# Substitutions in a minibinder against ribosome maturation factor RimM

Target, RimM: MAEVLVGRIGRPHGIRGEVTVEVRTDDPQARFAAGSVLFTDPAAAGPLRVEGSRMSGQIRLVAFAGVSDRDGAEALRGLRLLVDTDDLPQSQDPDEYYDHQLIGLTVRDRSGAVLGEITDVLHPPAAPVLQVGTEAGEVLVPFVAAIVPEVDVAGGFCVVDPPEGMFSPQADPDDAPDAADPG

Starting binder: SSRVERLIRRFMEDLRRQLPSYRARRMPYDEDIRDHALGVILYSMIKRGVINLEGGERFVERFERRYR

All structures and binding outcomes reported here were predicted by computation rather than measured.

## The third helix and the approach to the second

The first design carried Y67I in the binder's third helix, where tyrosine had rested against target P124. For this variant, predicted binding improved, and it became the template, the design on which further substitutions were made. I67 kept the contact with P124 and also reached target V129, while binder R68 gained a hydrogen bond to target Q131. A compact, branched side chain may have fitted this nonpolar patch better than the phenol ring.

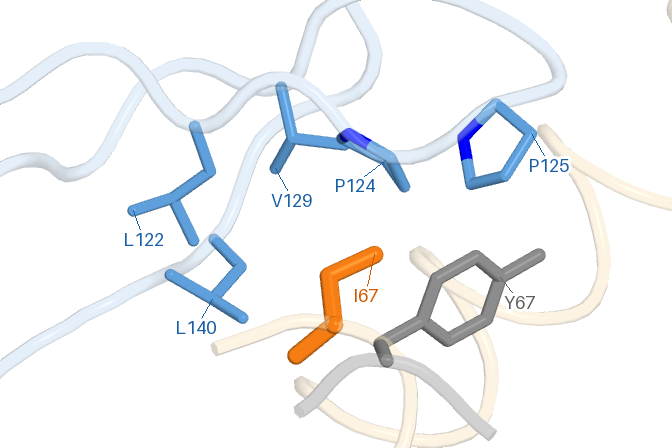
Y67I near target P124, V129 and L140, with the old side chain in gray, the new one in orange and target residues in blue. These views use one predicted model apiece and draw its polar contacts as dashes; some don't hold up in repeat predictions, and the text doesn't count them.

D32F replaced a binder loop aspartate that had no consistent contact with the target. According to the prediction, the variant bound far worse than the template, and it was dropped. It could not be placed reliably on RimM. No lost contact explained this, although exchanging a charge for a large aromatic ring may have disturbed the loop.

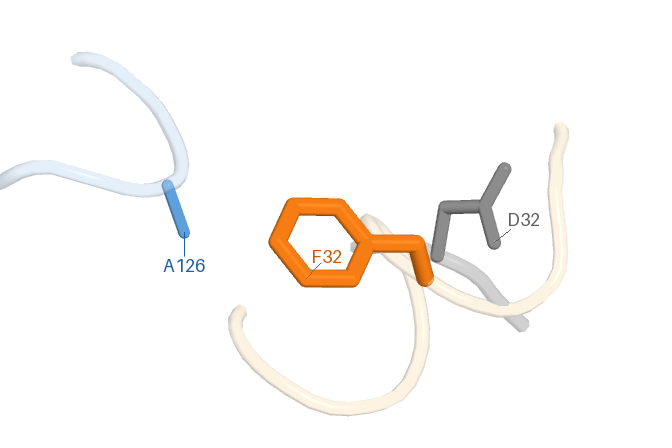
D32F beside target A126.

R66K shortened a basic side chain in the third helix that likewise lacked a steady partner. The predicted outcome for engagement of the target was essentially no change, and arginine was retained. K66 only grazed target P124 and P125. Contacts appeared elsewhere, including a salt bridge from binder R17 to target D41, but brought no clear benefit.

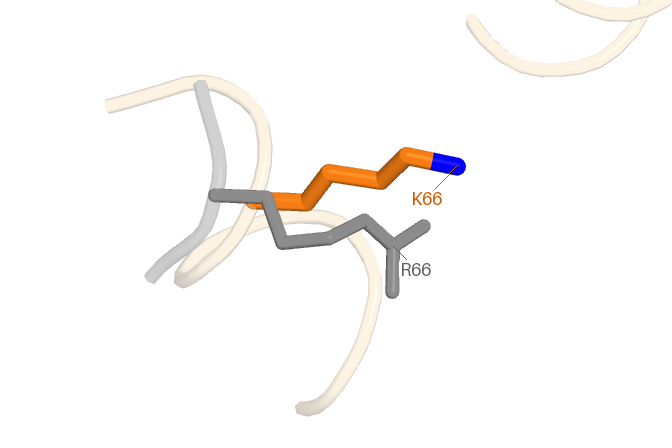
R66K, with no target residue close enough to be drawn.

## The long loop and the end of the second helix

Y22E altered the long loop that follows the binder's first helix. Y22 had lain against target R24, T25, D26 and H123, with a main-chain hydrogen bond to D99. In this variant, the binder's modelled hold on the target was much weaker, and the template stood. No dependable binding position emerged. Glutamate probably lacked the ring's contact surface and may have been repelled by the nearby target aspartates.

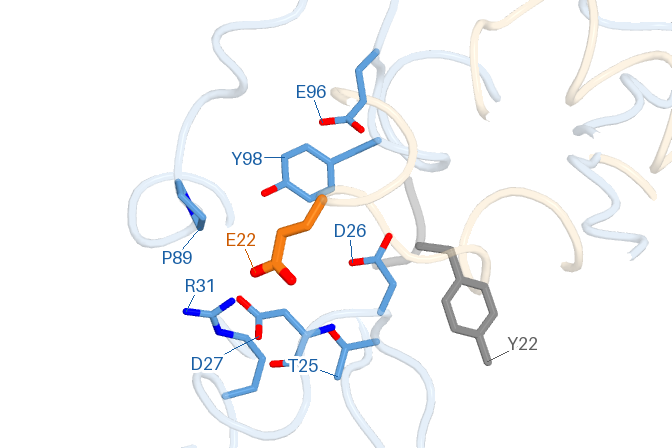
Y22E overlaid on the template's pose, near target T25, D26, E96 and Y98.

R48W changed a residue of the second helix that had touched target V139 and donated hydrogen bonds to the backbone of A136, F167 and S168. In the presence of R48W, predicted binding was diminished, and the substitution was not kept. W48 lay against target G137 and E138 and bonded to the E138 backbone, while binder R23 lost its salt bridge to target E96. An indole, with its single donor, probably could not replace the spread of bonds that arginine made.

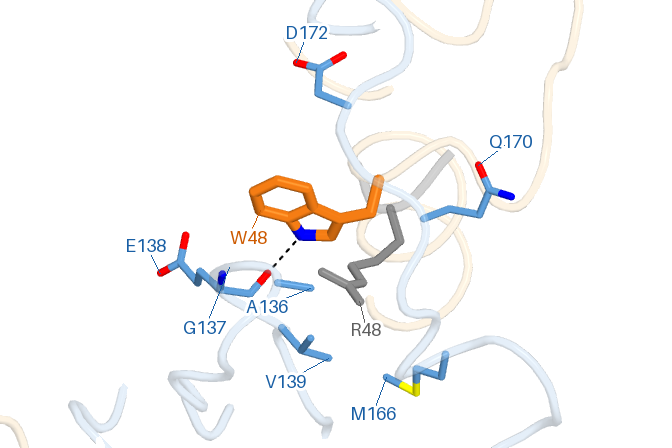
R48W near target G137, E138, V139 and M166.

L19I lay at the start of the long loop, where leucine had contacted target H100 and I103 and paired its backbone with target L5. For this variant, computed binding improved, and it became the template. I19 preserved those interactions and added a contact with target D99. Branching closer to the main chain may have steadied an extended loop conformation.

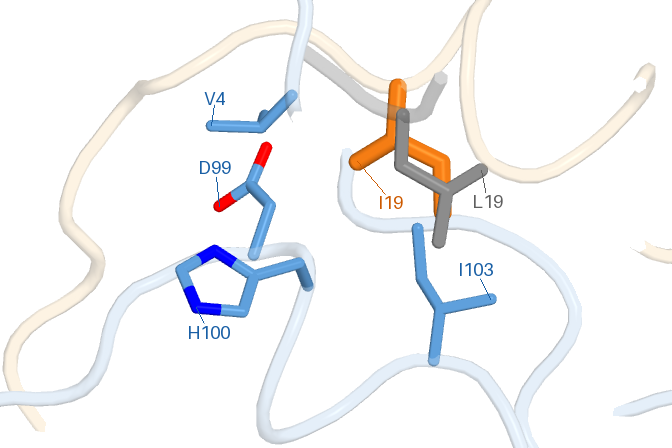
L19I among target V4, D99, H100 and I103.

The next design combined R26K and R48V. Binder R26 had formed a salt bridge and a main-chain hydrogen bond with target D95, lain along F143, V144, A145 and V148, and bonded to the backbone of V148 and P149. Binder R48 had touched target V139 and bonded to the backbone of A136, M166 and F167. According to the prediction, the pair bound far worse than the template, and both substitutions were discarded. The complex was too uncertain for contacts to be assigned. Lysine offers fewer hydrogen bonds than arginine and the valine side chain none, so either could have been responsible.

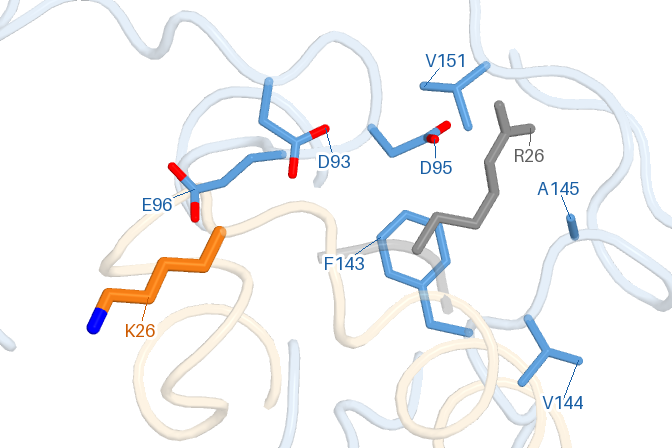
R26K overlaid on the template's pose, near target D95, F143, V144 and A145.

R26S changed only the loop arginine, which had linked target D95 to the segment from F143 to P149. The predicted outcome was a large loss of engagement, and R26 stayed. The binder found no well-defined position. Serine was presumably too short to span these partners, and it had no charge to offer D95.

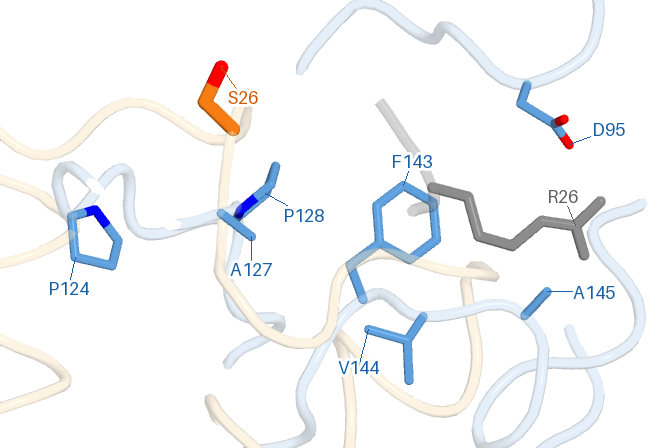
R26S overlaid on the template's pose, near target D95, F143, V144 and A145.

P20R replaced a loop proline that had leaned on target R24. In this variant, the binder's predicted hold was far weaker, and the template was unchanged. Its placement was unresolved. Losing proline's rigidity may have loosened the loop, and a positive charge beside target R24 may also have been unfavorable.

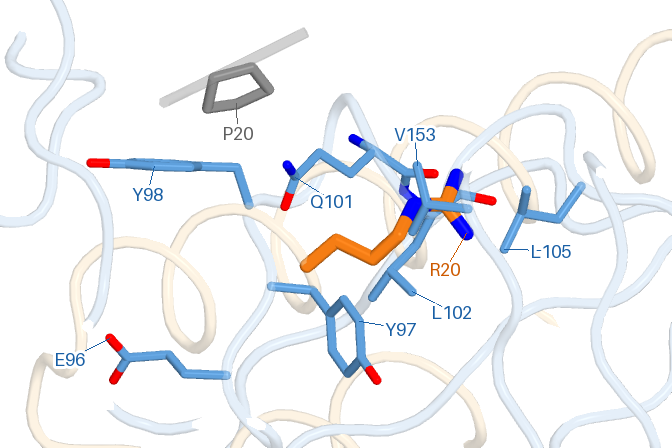
P20R overlaid on the template's pose, near target Y97, Y98, Q101 and L102.

## The interface rim and the central loop

R66K was tested again, now on the template carrying I19, in which binder R66 lightly brushed target P124. Modelled binding appeared about the same, and the substitution was not adopted. K66 made only glancing contact with target P124 and P125, and binder R25 gained a contact with target D93. In this arrangement, position 66 seemed too peripheral to distinguish between the two basic residues.

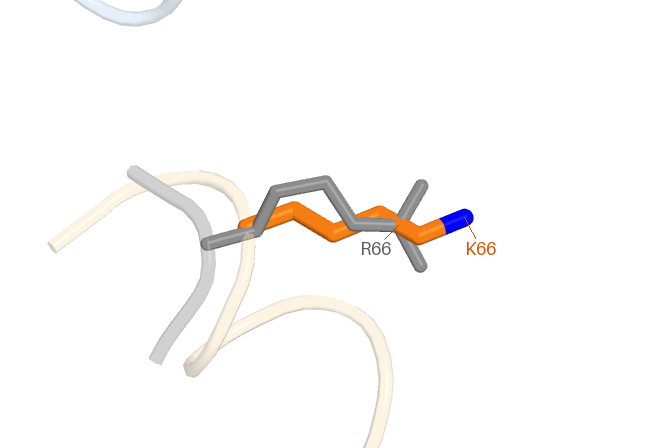
R66K on the I19 template, with no target residue near enough to be shown.

R26A reduced to a methyl group the binder side chain that had paired with target D95 and bonded to the backbone of V148 and P149. For this variant, predicted binding deteriorated sharply, and it was set aside. No trustworthy complex was obtained. Alanine could still form main-chain bonds, so this result, like that for serine, suggested that the arginine side chain itself was needed.

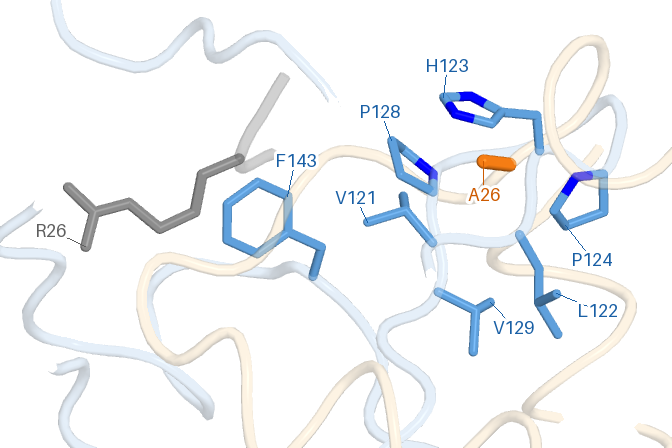
R26A overlaid on the template's pose, near target H123, P124, P128 and F143.

S21G and I33T were introduced together. Binder S21 had formed hydrogen bonds with target L5, R24 and T25, whereas binder I33 had only skimmed target A126, A127 and V144. According to the prediction, this design bound better than the template, which it replaced.

The binder shifted on the target. G21 made faint contact with target D99 and H123, and T33 with V144. The first helix gained contacts, with binder F11 against target V129 and L140 and binder D14 against target P125. Meanwhile, binder R17 left target E3 and L82, and binder I19 lost its backbone pairing with target L5. Removing the serine may have freed the loop to settle differently, but the two substitutions were not tested separately.

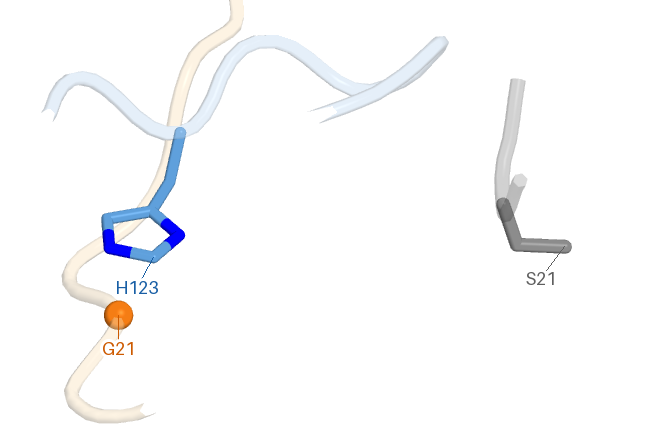
S21G near target H123, with the previous binder overlaid on the new pose.

The following design paired A24P with K47I. Binder A24 had contacted target P128 and F143 and formed a main-chain hydrogen bond with Y97, while K47, in the second helix, had no regular partner. The predicted outcome for engagement was an improvement, and both substitutions entered the template.

P24 kept the alanine's interactions and added packing against target Y97, Y98, L102 and V121, whereas I47 remained off the interface. The backbones of binder I19 and Y22 gained bonds to target H123, and Y22 gave up target R24, T25 and D99. Proline plausibly filled a hydrophobic pocket while stiffening the loop, although a contribution from K47I could not be excluded.

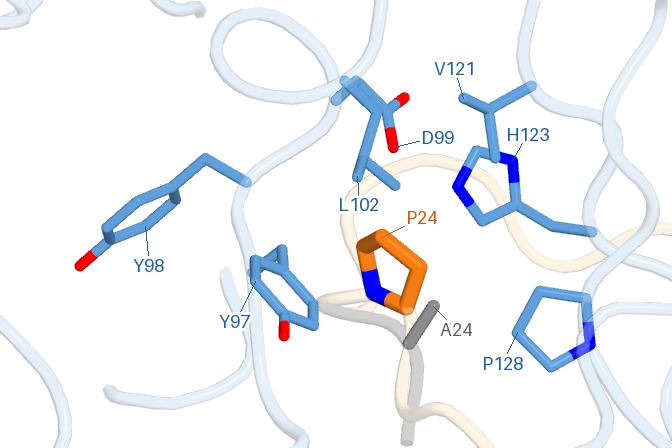
A24P among target Y97, Y98, L102, V121 and P128.

## Contacts around target H123 and P142

Q18L replaced a binder loop glutamine that had lain against target H123 and hydrogen-bonded to its backbone. In this variant, the binder's computed hold was much weaker, and glutamine was retained. The binding arrangement became uncertain. Leucine is similar in size but has no amide, so loss of the hydrogen bond was the likely cause.

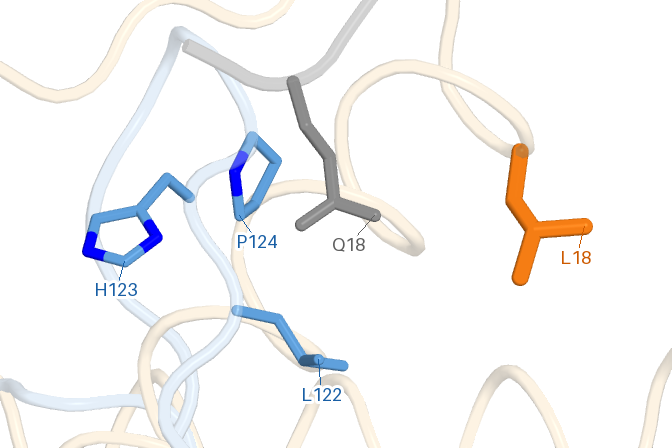
Q18L overlaid on the template's pose, beside target L122, H123 and P124.

I41L lay in the second helix, where isoleucine had nestled against target P142, P163 and M166. In the presence of I41L, predicted binding was greatly diminished, and the design was rejected. No convincing pose was found. Because the two residues are isomers, the result suggested that this patch was sensitive to shape as well as hydrophobicity.

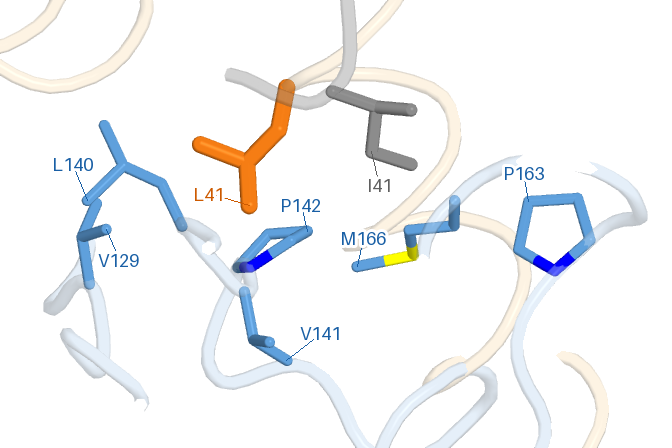
I41L overlaid on the template's pose, near target P142, P163 and M166.

H36V, also in the second helix, replaced a histidine that had touched target P124, A126 and A127 and bonded to the A127 backbone. For this variant, modelled binding deteriorated markedly, and the template stood. The binder could not be positioned with any certainty. Valine lacks both the flat ring and its polar nitrogens, and it is less suited to a helix, any of which may have mattered.

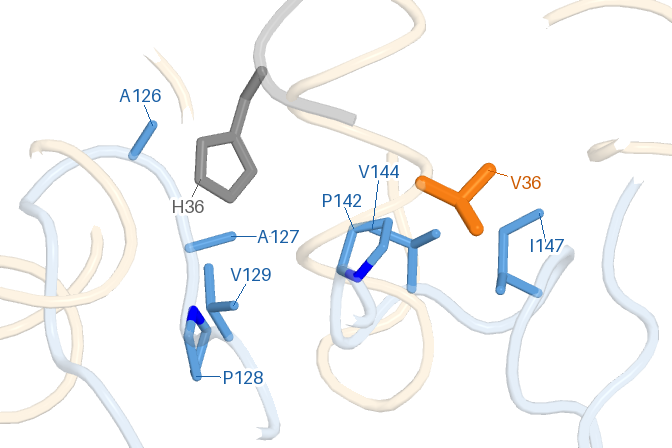
H36V overlaid on the template's pose, near target A126, A127 and P128.

## What the predictions favor at the RimM surface

The best design carried L19I, S21G, A24P, I33T, K47I and Y67I. It was predicted to bind far better than the starting binder, with a confidently modelled interface.

Final binder: SSRVERLIRRFMEDLRRQIPGYRPRRMPYDEDTRDHALGVILYSMIIRGVINLEGGERFVERFERRIR

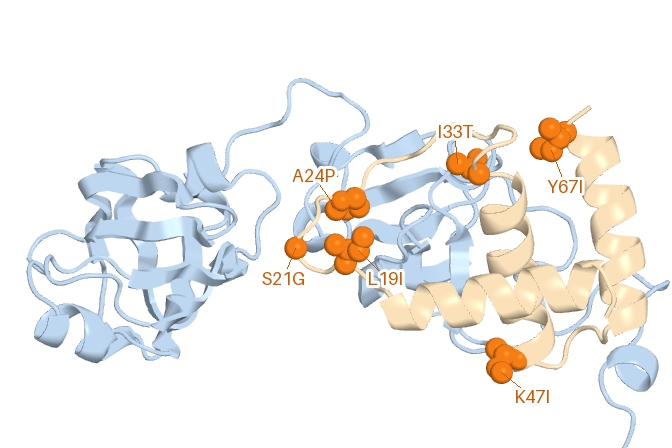
The final complex, with the target in pale blue, the binder in pale orange and side chains that differ from the start as orange spheres.

The predictions favored a loop anchored by arginine at binder position 26, joining target D95 to the backbone of V148 and P149. Nearby, binder R23 and R25 paired with the target's acidic D26, E96 and D93, and binder P24 occupied the pocket lined by Y97, Y98, L102, V121, P128 and F143. Glutamine at binder position 18 and histidine at 36 supplied hydrogen bonds to the target backbone at H123 and A127. Tyrosine was preferred over glutamate at binder position 22, and proline over arginine at 20.

The hydrophobic surface formed by target V129, L140, P142, P163 and M166 was covered by binder residues including F11, V40, I41 and M45, with isoleucine strongly favored over leucine at 41. At its edge, arginine at binder position 48 was favored over tryptophan, probably for its backbone hydrogen bonds. Isoleucine helped at binder positions 19 and 67 when introduced, although I19 later changed partners and I67 was not among the final contacts. Position 66 accepted arginine or lysine, but only before the pose shifted and R66 paired with target D161.

The predictions argued against shortening binder R26, replacing the backbone-binding side chains with hydrophobic ones, and adding negative charge near target D26. They also disfavored phenylalanine at binder position 32, showing that a residue with no steady target contact was not necessarily free to change.